Mutations in a nanobody against a Raoultibacter timonensis protein

The target is a zinc ribbon domain-containing protein from Raoultibacter timonensis.

Target sequence: MTDLIMCQSCGMPLTDESRGTEADGSPSADYCSFCYQNGSFTQDLTMHEMLEINLQYIDQWNESIDTPMTVDEARAMLETVMPTWKRWQS

Starting nanobody and first reference, numbered sequentially along the chain: EVQLVESGGGLVQTGGSLRLSCTASGSTFRLYSMGWYRQVPGTQYELVAGISFIGLTRYEDSVKGRFTISRDNAKNTLYLQMNSLKPEDTGMYYCAGDSVFSDRLSWGQGTQVTVSS

This is the structural model for those sequences.
Amino acid sequence: MTDLIMCQSCGMPLTDESRGTEADGSPSADYCSFCYQNGSFTQDLTMHEMLEINLQYIDQWNESIDTPMTVDEARAMLETVMPTWKRWQS
Amino acid sequence: EVQLVESGGGLVQTGGSLRLSCTASGSTFRLYSMGWYRQVPGTQYELVAGISFIGLTRYEDSVKGRFTISRDNAKNTLYLQMNSLKPEDTGMYYCAGDSVFSDRLSWGQGTQVTVSS
Repeated sequence: MTDLIMCQSCGMPLTDESRGTEADGSPSADYCSFCYQNGSFTQDLTMHEMLEINLQYIDQWNESIDTPMTVDEARAMLETVMPTWKRWQS
Repeated sequence: EVQLVESGGGLVQTGGSLRLSCTASGSTFRLYSMGWYRQVPGTQYELVAGISFIGLTRYEDSVKGRFTISRDNAKNTLYLQMNSLKPEDTGMYYCAGDSVFSDRLSWGQGTQVTVSS
């Protein structure tokens, strides 16, 4: 069965340590521990609020990428991608 | 359809370094979240290091400070710099990609890393 590589709420890559928990305590297939605990989301955020949180860290994230993104480029990519994540597909 | 090809594995002594590469073809690489999985003999696959399409990184605790994931979107290439290698790092290392338009991972064939004591 295919596991998704990133949190379907915030985009954090899902290692064993970063996974959230379902109501029965089992590891979440879809969400990280910052977003999801005990079968529910830890914060009541809109998609756009989560998007702005991601943009606050753009300089740190650009350190791992050959061609740094501007804030405008990162926003455009997130606006395209985030609606496809399971949390935001409603 | 994306195809992923790993390279850079090999035999190295404890304390040594290797740099793994994964080249993607046939798709829009910059929109993929990417990662390196490994299977140590007798264990499950585990995500060792991941990097999102915007550069957010995460590492398994056992490799933090020793491994560095990065990506070169111009070359459609994912890297894993592996320093201070230990025998426990021995395993098959797989490149994987998660398309923003698909809910299944694409996997490479793997590259063997063997760390001698």

Every structure and outcome here is computed, and no binding has been measured.

1. The first mutant has aspartate in place of Gly55 and glutamate in place of Tyr59. In CDR2, Gly55 grazes target Trp61, Ser64 and Ile65, and Tyr59 grazes target Thr15. The pair is predicted to be severely damaging, with no reliable pose. Added negative charge may suit this acidic target poorly.

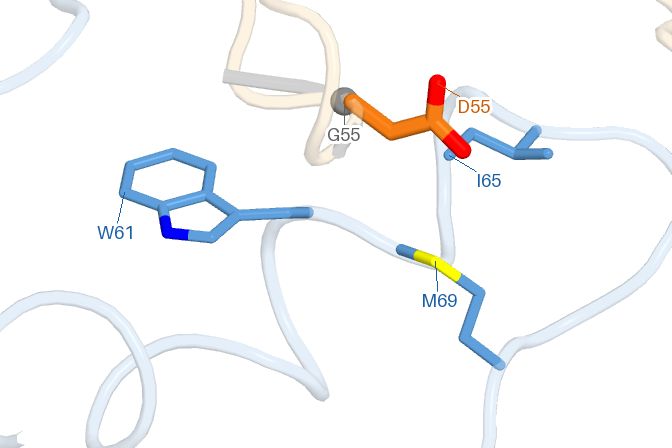
Aspartate in place of Gly55, overlaid on the earlier pose near target Trp61, Ile65 and Met69, with old side chains gray, new ones orange and target residues blue. The close-ups each come from a single predicted structure, whose polar contacts are dashed; only those that persist from model to model count as bonds in the text.

2. Asparagine goes in place of Ser33 (CDR1), which rests on target Met6, and arginine in place of Asp98 (CDR3), which hydrogen-bonds to the backbone of target Ile5. This mutant ranks far better and becomes the reference. The pose shifts: Asn33 and Arg98 bond to the target backbone at Leu4 and Asp3 respectively, and binder Tyr37 bonds to Asp3, while CDR2 loses some packing. Reversing the charge near Asp3 plausibly helps, though neither mutation is tested alone.

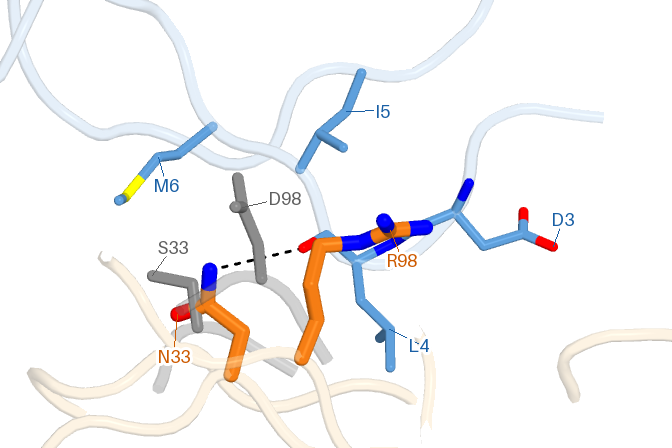
Arginine in place of Asp98 and asparagine in place of Ser33, with target Asp3 to Met6.

3. Phenylalanine is tried in place of Val100, a CDR3 residue lying against target Met6 and Val81. It is expected to hurt badly, and no convincing complex forms. The ring is probably too large for this hydrophobic spot.

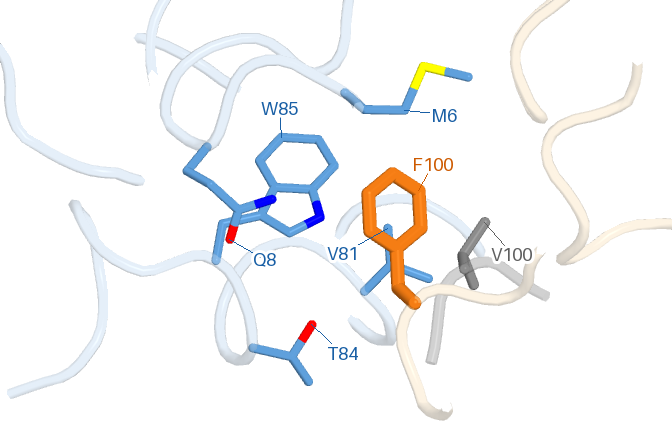
Phenylalanine in place of Val100, near target Met6, Val81 and Trp85.

4. This mutant carries tyrosine in place of Phe53, whose CDR2 ring sits among target Met6, Met77, Val81 and Trp85. It ranks far worse. Tyrosine keeps the same neighbors, so the likely cost is burying a hydroxyl in nonpolar surroundings.

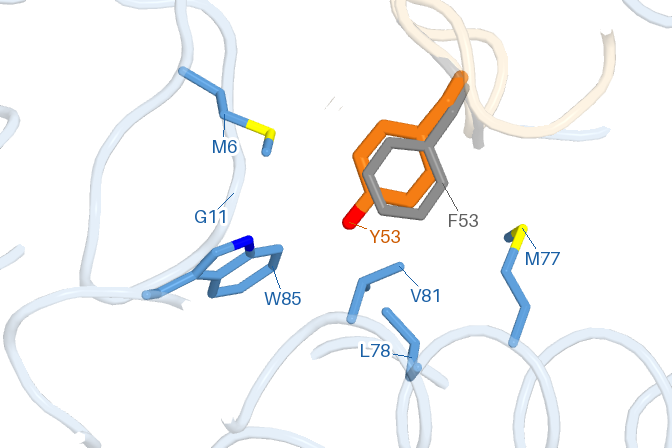
Tyrosine in place of Phe53, among target Met6, Met77, Val81 and Trp85.

5. Valine in place of Leu56 comes with threonine in place of Phe101. Leu56 contacts target Pro13 and Trp61, and Phe101 contacts target Val81 and Thr84. The pair is predicted to be tolerated, without gain, and the reference stays. Val56 trades Trp61 for Met12 and Thr101 keeps the same partners, suggesting that neither position needs its bulk.

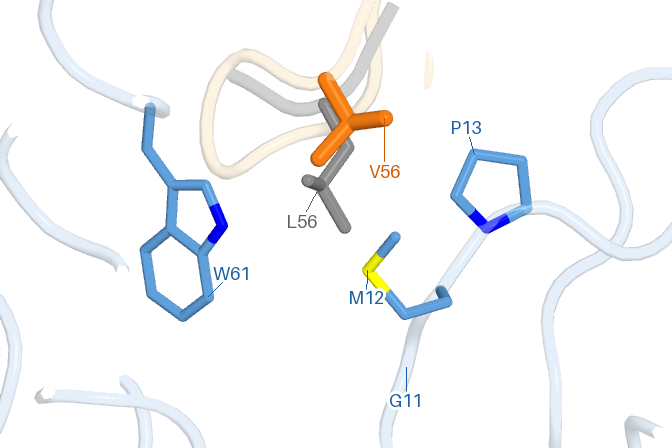
Valine in place of Leu56, beside target Met12, Pro13 and Trp61.

6. Next come tyrosine in place of Gly35, which brushes target Leu4, and methionine in place of Phe53, in the hydrophobic patch around target Met77. The mutant ranks far worse and has no dependable pose. Tyrosine may crowd the interface, or flexible methionine may fill the patch less well than a ring.

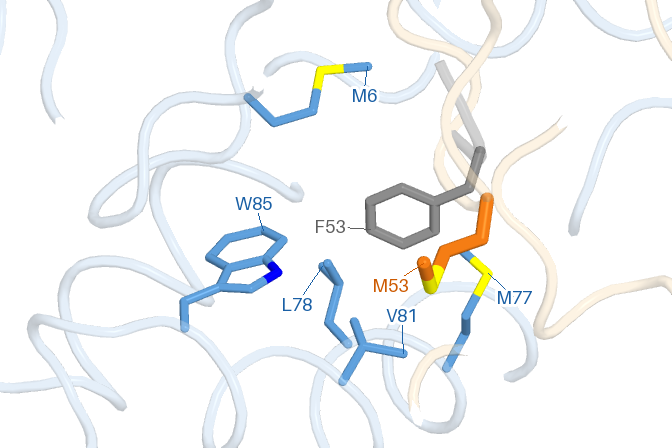
Methionine in place of Phe53, near target Met6, Met77, Val81 and Trp85.

7. The mutations are histidine in place of Thr57, which just reaches target Ser64, and arginine in place of Val100, against target Met6 and Val81. Heavy damage is predicted, and the pose becomes uncertain. A long, charged side chain at the hydrophobic position 100 is the likelier cause.

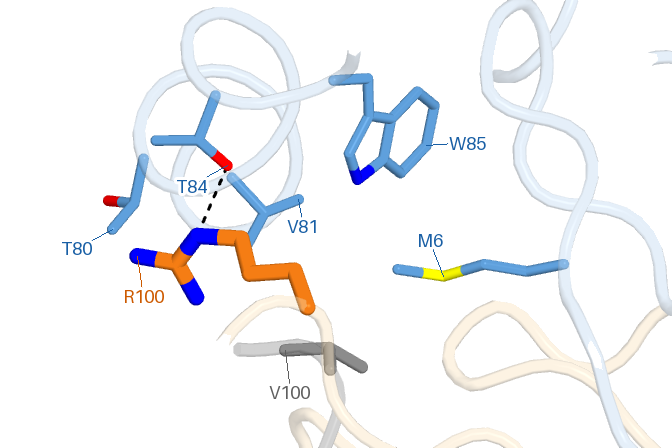
Arginine in place of Val100, near target Met6, Val81 and Trp85.

8. This mutant has valine in place of Met34 and alanine in place of Gly97, both at the fringe of target Leu4. It ranks level with the reference and is not kept. The new residues remain just as peripheral, which probably explains the indifference.

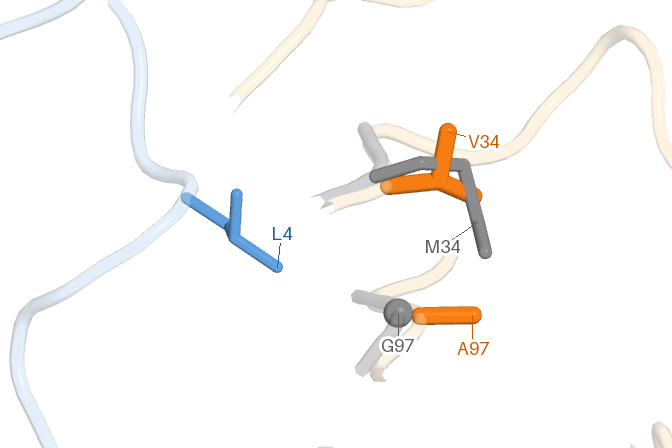
Valine in place of Met34 and alanine in place of Gly97, with target Leu4.

9. Glutamine in place of Arg30 accompanies phenylalanine in place of Leu105. The originals make only glancing contact, with target Met77 and Leu4 respectively. The pair is expected to hurt. Gln30 stays marginal, while Phe105 packs against target Asp3 and Leu4. Binder Asn33 loses its bond to Leu4, and Tyr37 switches from Asp3 to the backbone of target Thr2 and Leu4. These contacts do not clearly explain the decline.

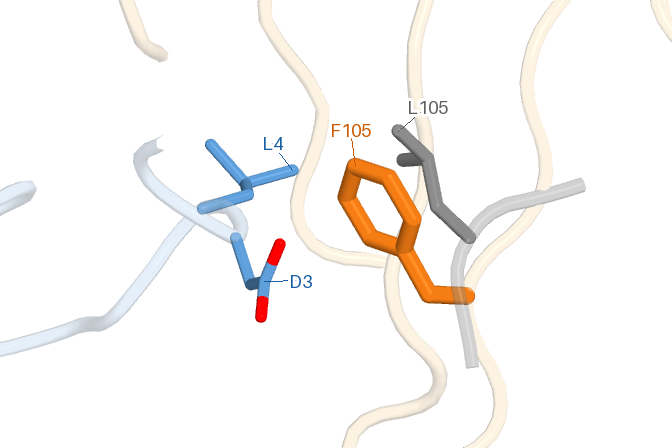
Phenylalanine in place of Leu105, beside target Asp3 and Leu4.

10. Serine goes in place of Arg30, at the edge of target Met77, and isoleucine in place of Val100, against target Met6 and Val81. The mutant ranks far worse, with no credible pose. Ser30 may contribute, but every larger residue tried at position 100 accompanies a lost pose, suggesting a tight fit.

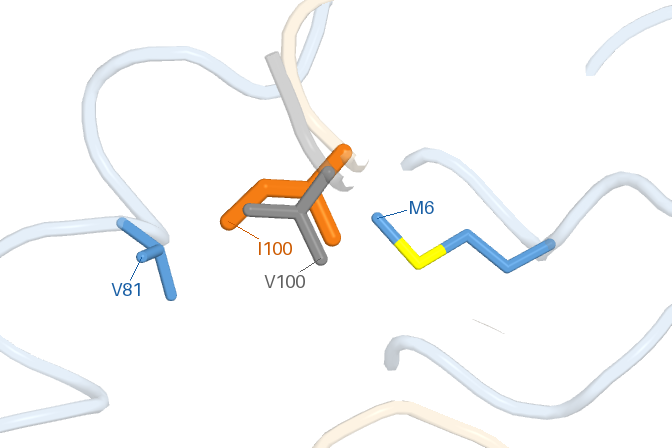
Isoleucine in place of Val100, with target Met6 and Val81.

11. Two CDR2 mutations are combined: asparagine in place of Leu56, which lies on target Pro13 and Trp61, and alanine in place of Arg58, which lies on target Thr15. They are predicted to be advantageous, and this mutant becomes the reference. Asn56 covers target Met12 and Pro13, and Ala58 also meets Pro13. Smaller side chains may let the loop settle there. Binder Asn33 and Tyr37 rearrange much as in mutant 9, so that shift alone is unlikely to explain either result.

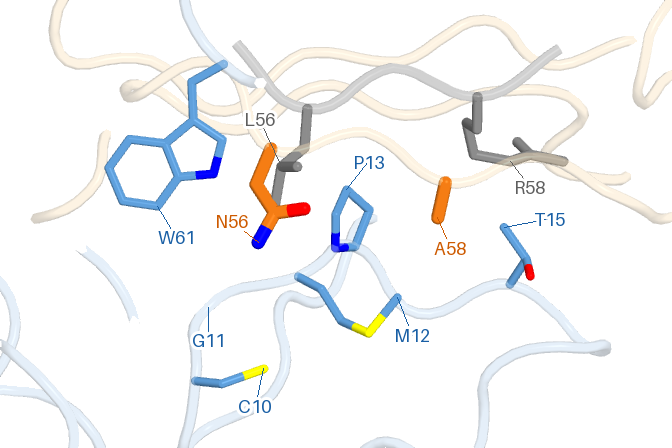
Asparagine in place of Leu56 and alanine in place of Arg58, near target Met12, Pro13, Thr15 and Trp61.

12. The next mutant has valine in place of Ile51, which packs against target Ser64, and serine in place of Tyr59, which skims target Thr15 and Glu17. It ranks worse. Ser59 remains peripheral, whereas the shorter Val51 hardly reaches Ser64, making that lost packing the likelier cause.

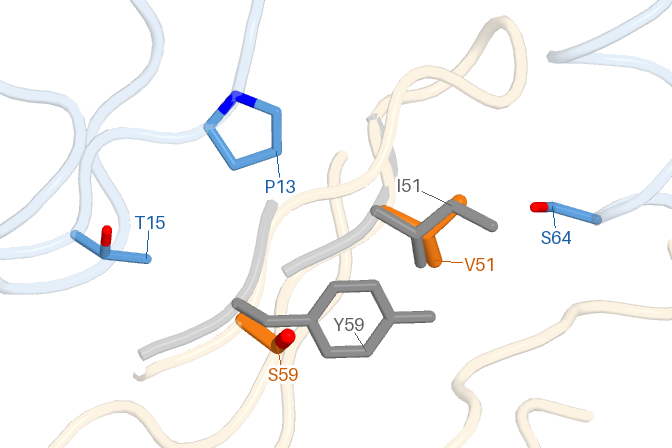
Valine in place of Ile51 and serine in place of Tyr59, with target Pro13, Thr15 and Ser64.

13. The only mutation is glutamine in place of Leu105, a CDR3 residue now resting on target Asp3 and Leu4. It is expected to help and joins the reference. Gln105 keeps that packing and adds hydrogen bonds to the backbone of target Thr2 and Leu4. Its amide seems to satisfy exposed backbone groups, which neither leucine nor phenylalanine can do.

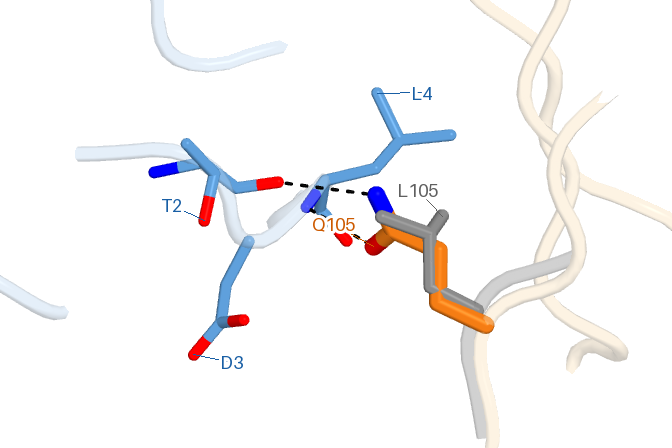
Glutamine in place of Leu105, with target Thr2, Asp3 and Leu4.

14. Alanine in place of Gly50 is paired with asparagine in place of Tyr59. Gly50 grazes target Pro13, and the Tyr59 backbone now bonds to target Thr15. The ranking is essentially unchanged, so the reference stands. Ala50 gains packing on Pro13, perhaps offset by loss of the Thr15 bond and of binder Leu47's contact with target Leu4.

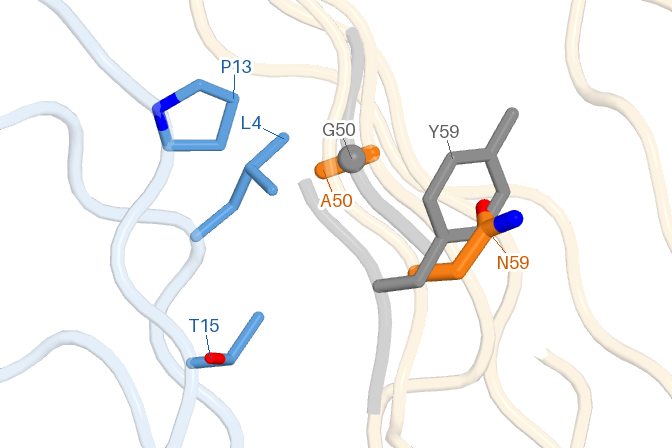
Alanine in place of Gly50 and asparagine in place of Tyr59, with target Leu4, Pro13 and Thr15.

15. This mutant puts aspartate in place of Ser52, loosely adjoining target Met6, Gly11 and Pro13, and threonine in place of Gly55, close to target Trp61, Ser64 and Ile65. It is predicted to be very damaging and yields no trustworthy pose. As in mutant 1, the loop may need glycine's small size or flexibility, though burying Asp52 could also be costly.

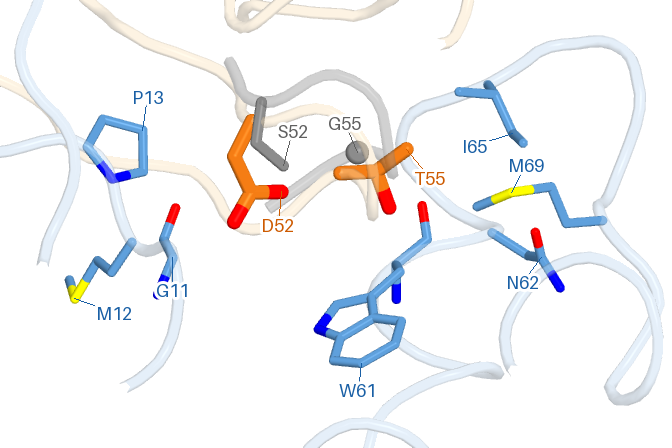
Threonine in place of Gly55 and aspartate in place of Ser52, near target Gly11, Pro13, Trp61 and Ile65.

16. Arginine goes in place of Asn33, now against target Met6, and leucine in place of Ile51, against target Ser64. The mutant ranks far worse, and its placement is unresolved. Arginine may be too long and charged beside Met6, or leucine's different branching may disturb CDR2.

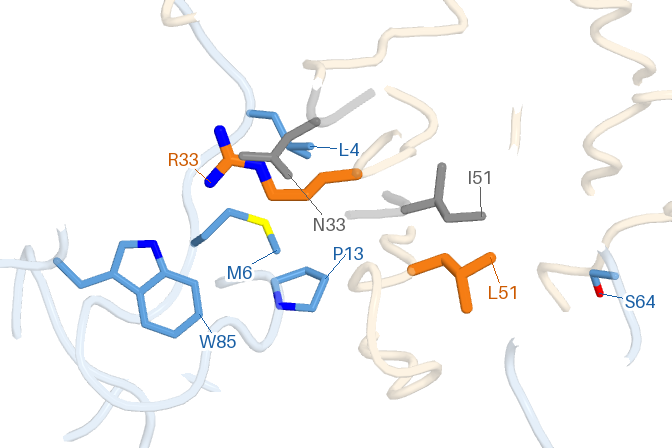
Arginine in place of Asn33 and leucine in place of Ile51, near target Leu4, Met6 and Ser64.

17. Lysine is tried in place of Thr57, which lightly touches target Pro13 and Ser64. The prediction is neutral, and the mutation is not kept. Lys57 hydrogen-bonds to target Ser64 and the backbone of target Gln60, but binder Ile51 loses its packing on Ser64, so the effects may cancel.

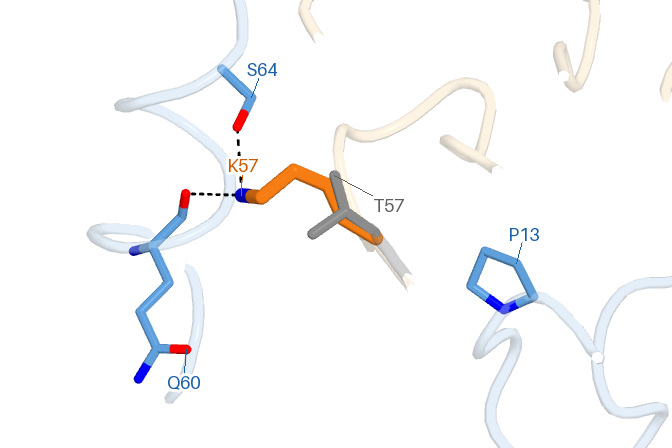
Lysine in place of Thr57, with target Pro13, Gln60 and Ser64.

18. This mutant has serine in place of Tyr59, whose backbone bonds to target Thr15, and lysine in place of Arg98, which now forms a salt bridge with target Asp3 and bonds to the Leu4 backbone. Both are predicted to be tolerated, leaving the reference unchanged. Lys98 preserves those interactions, suggesting that either positive residue serves. Ser59 loses the Thr15 bond at little apparent cost, which supports Val51 as the liability in mutant 12.

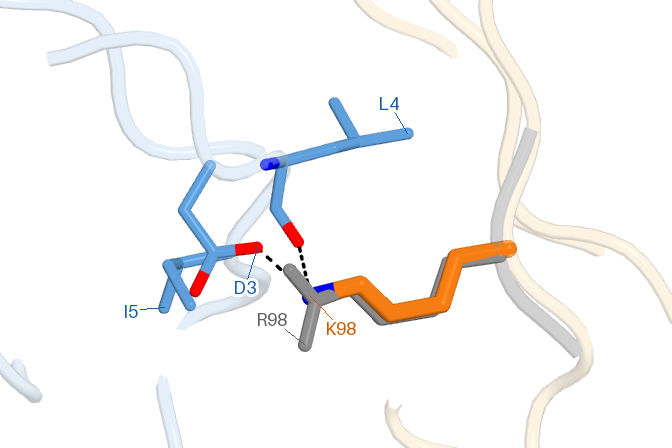
Lysine in place of Arg98, beside target Asp3, Leu4 and Ile5.

The best design is mutant 13, carrying Asn33, Asn56, Ala58, Arg98 and Gln105. It ranks far better than the start, and its predicted interface is confident.

Final sequence: EVQLVESGGGLVQTGGSLRLSCTASGSTFRLYNMGWYRQVPGTQYELVAGISFIGNTAYEDSVKGRFTISRDNAKNTLYLQMNSLKPEDTGMYYCAGRSVFSDRQSWGQGTQVTVSS

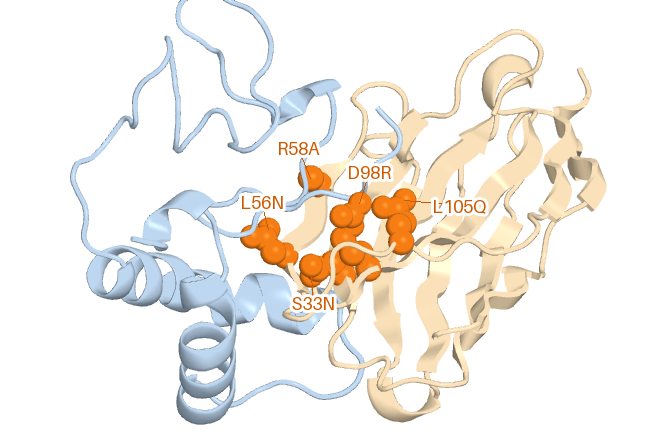
The final complex, with the target pale blue, the binder pale orange and side chains that differ from the start as orange spheres.

The predictions favor polar partners for the target's N-terminal stretch: a positive residue at binder position 98 for Asp3, and Gln105 and Tyr37 for the backbone of Thr2 and Leu4. Asn33 sits beside target Met6, though its own contribution is not isolated.

On the target's hydrophobic face, they favor closely fitted nonpolar side chains: Phe53 against Met77 and Val81, Val100 against Val81, and the unvaried Ile54 against Trp61, Met69, Ala74 and Leu78. Compact residues at binder positions 56 and 58 suit target Pro13. Ile51 appears worth keeping beside target Ser64, where the backbone of binder Arg71 also pairs with Ser64 and Asp66.

The clearest things to avoid are a hydroxyl on Phe53 and extra bulk at position 100. Replacing Gly55, adding acidic residues to CDR2, and placing large residues at 33 or 35 also look unfavorable, although that evidence comes only from paired mutations.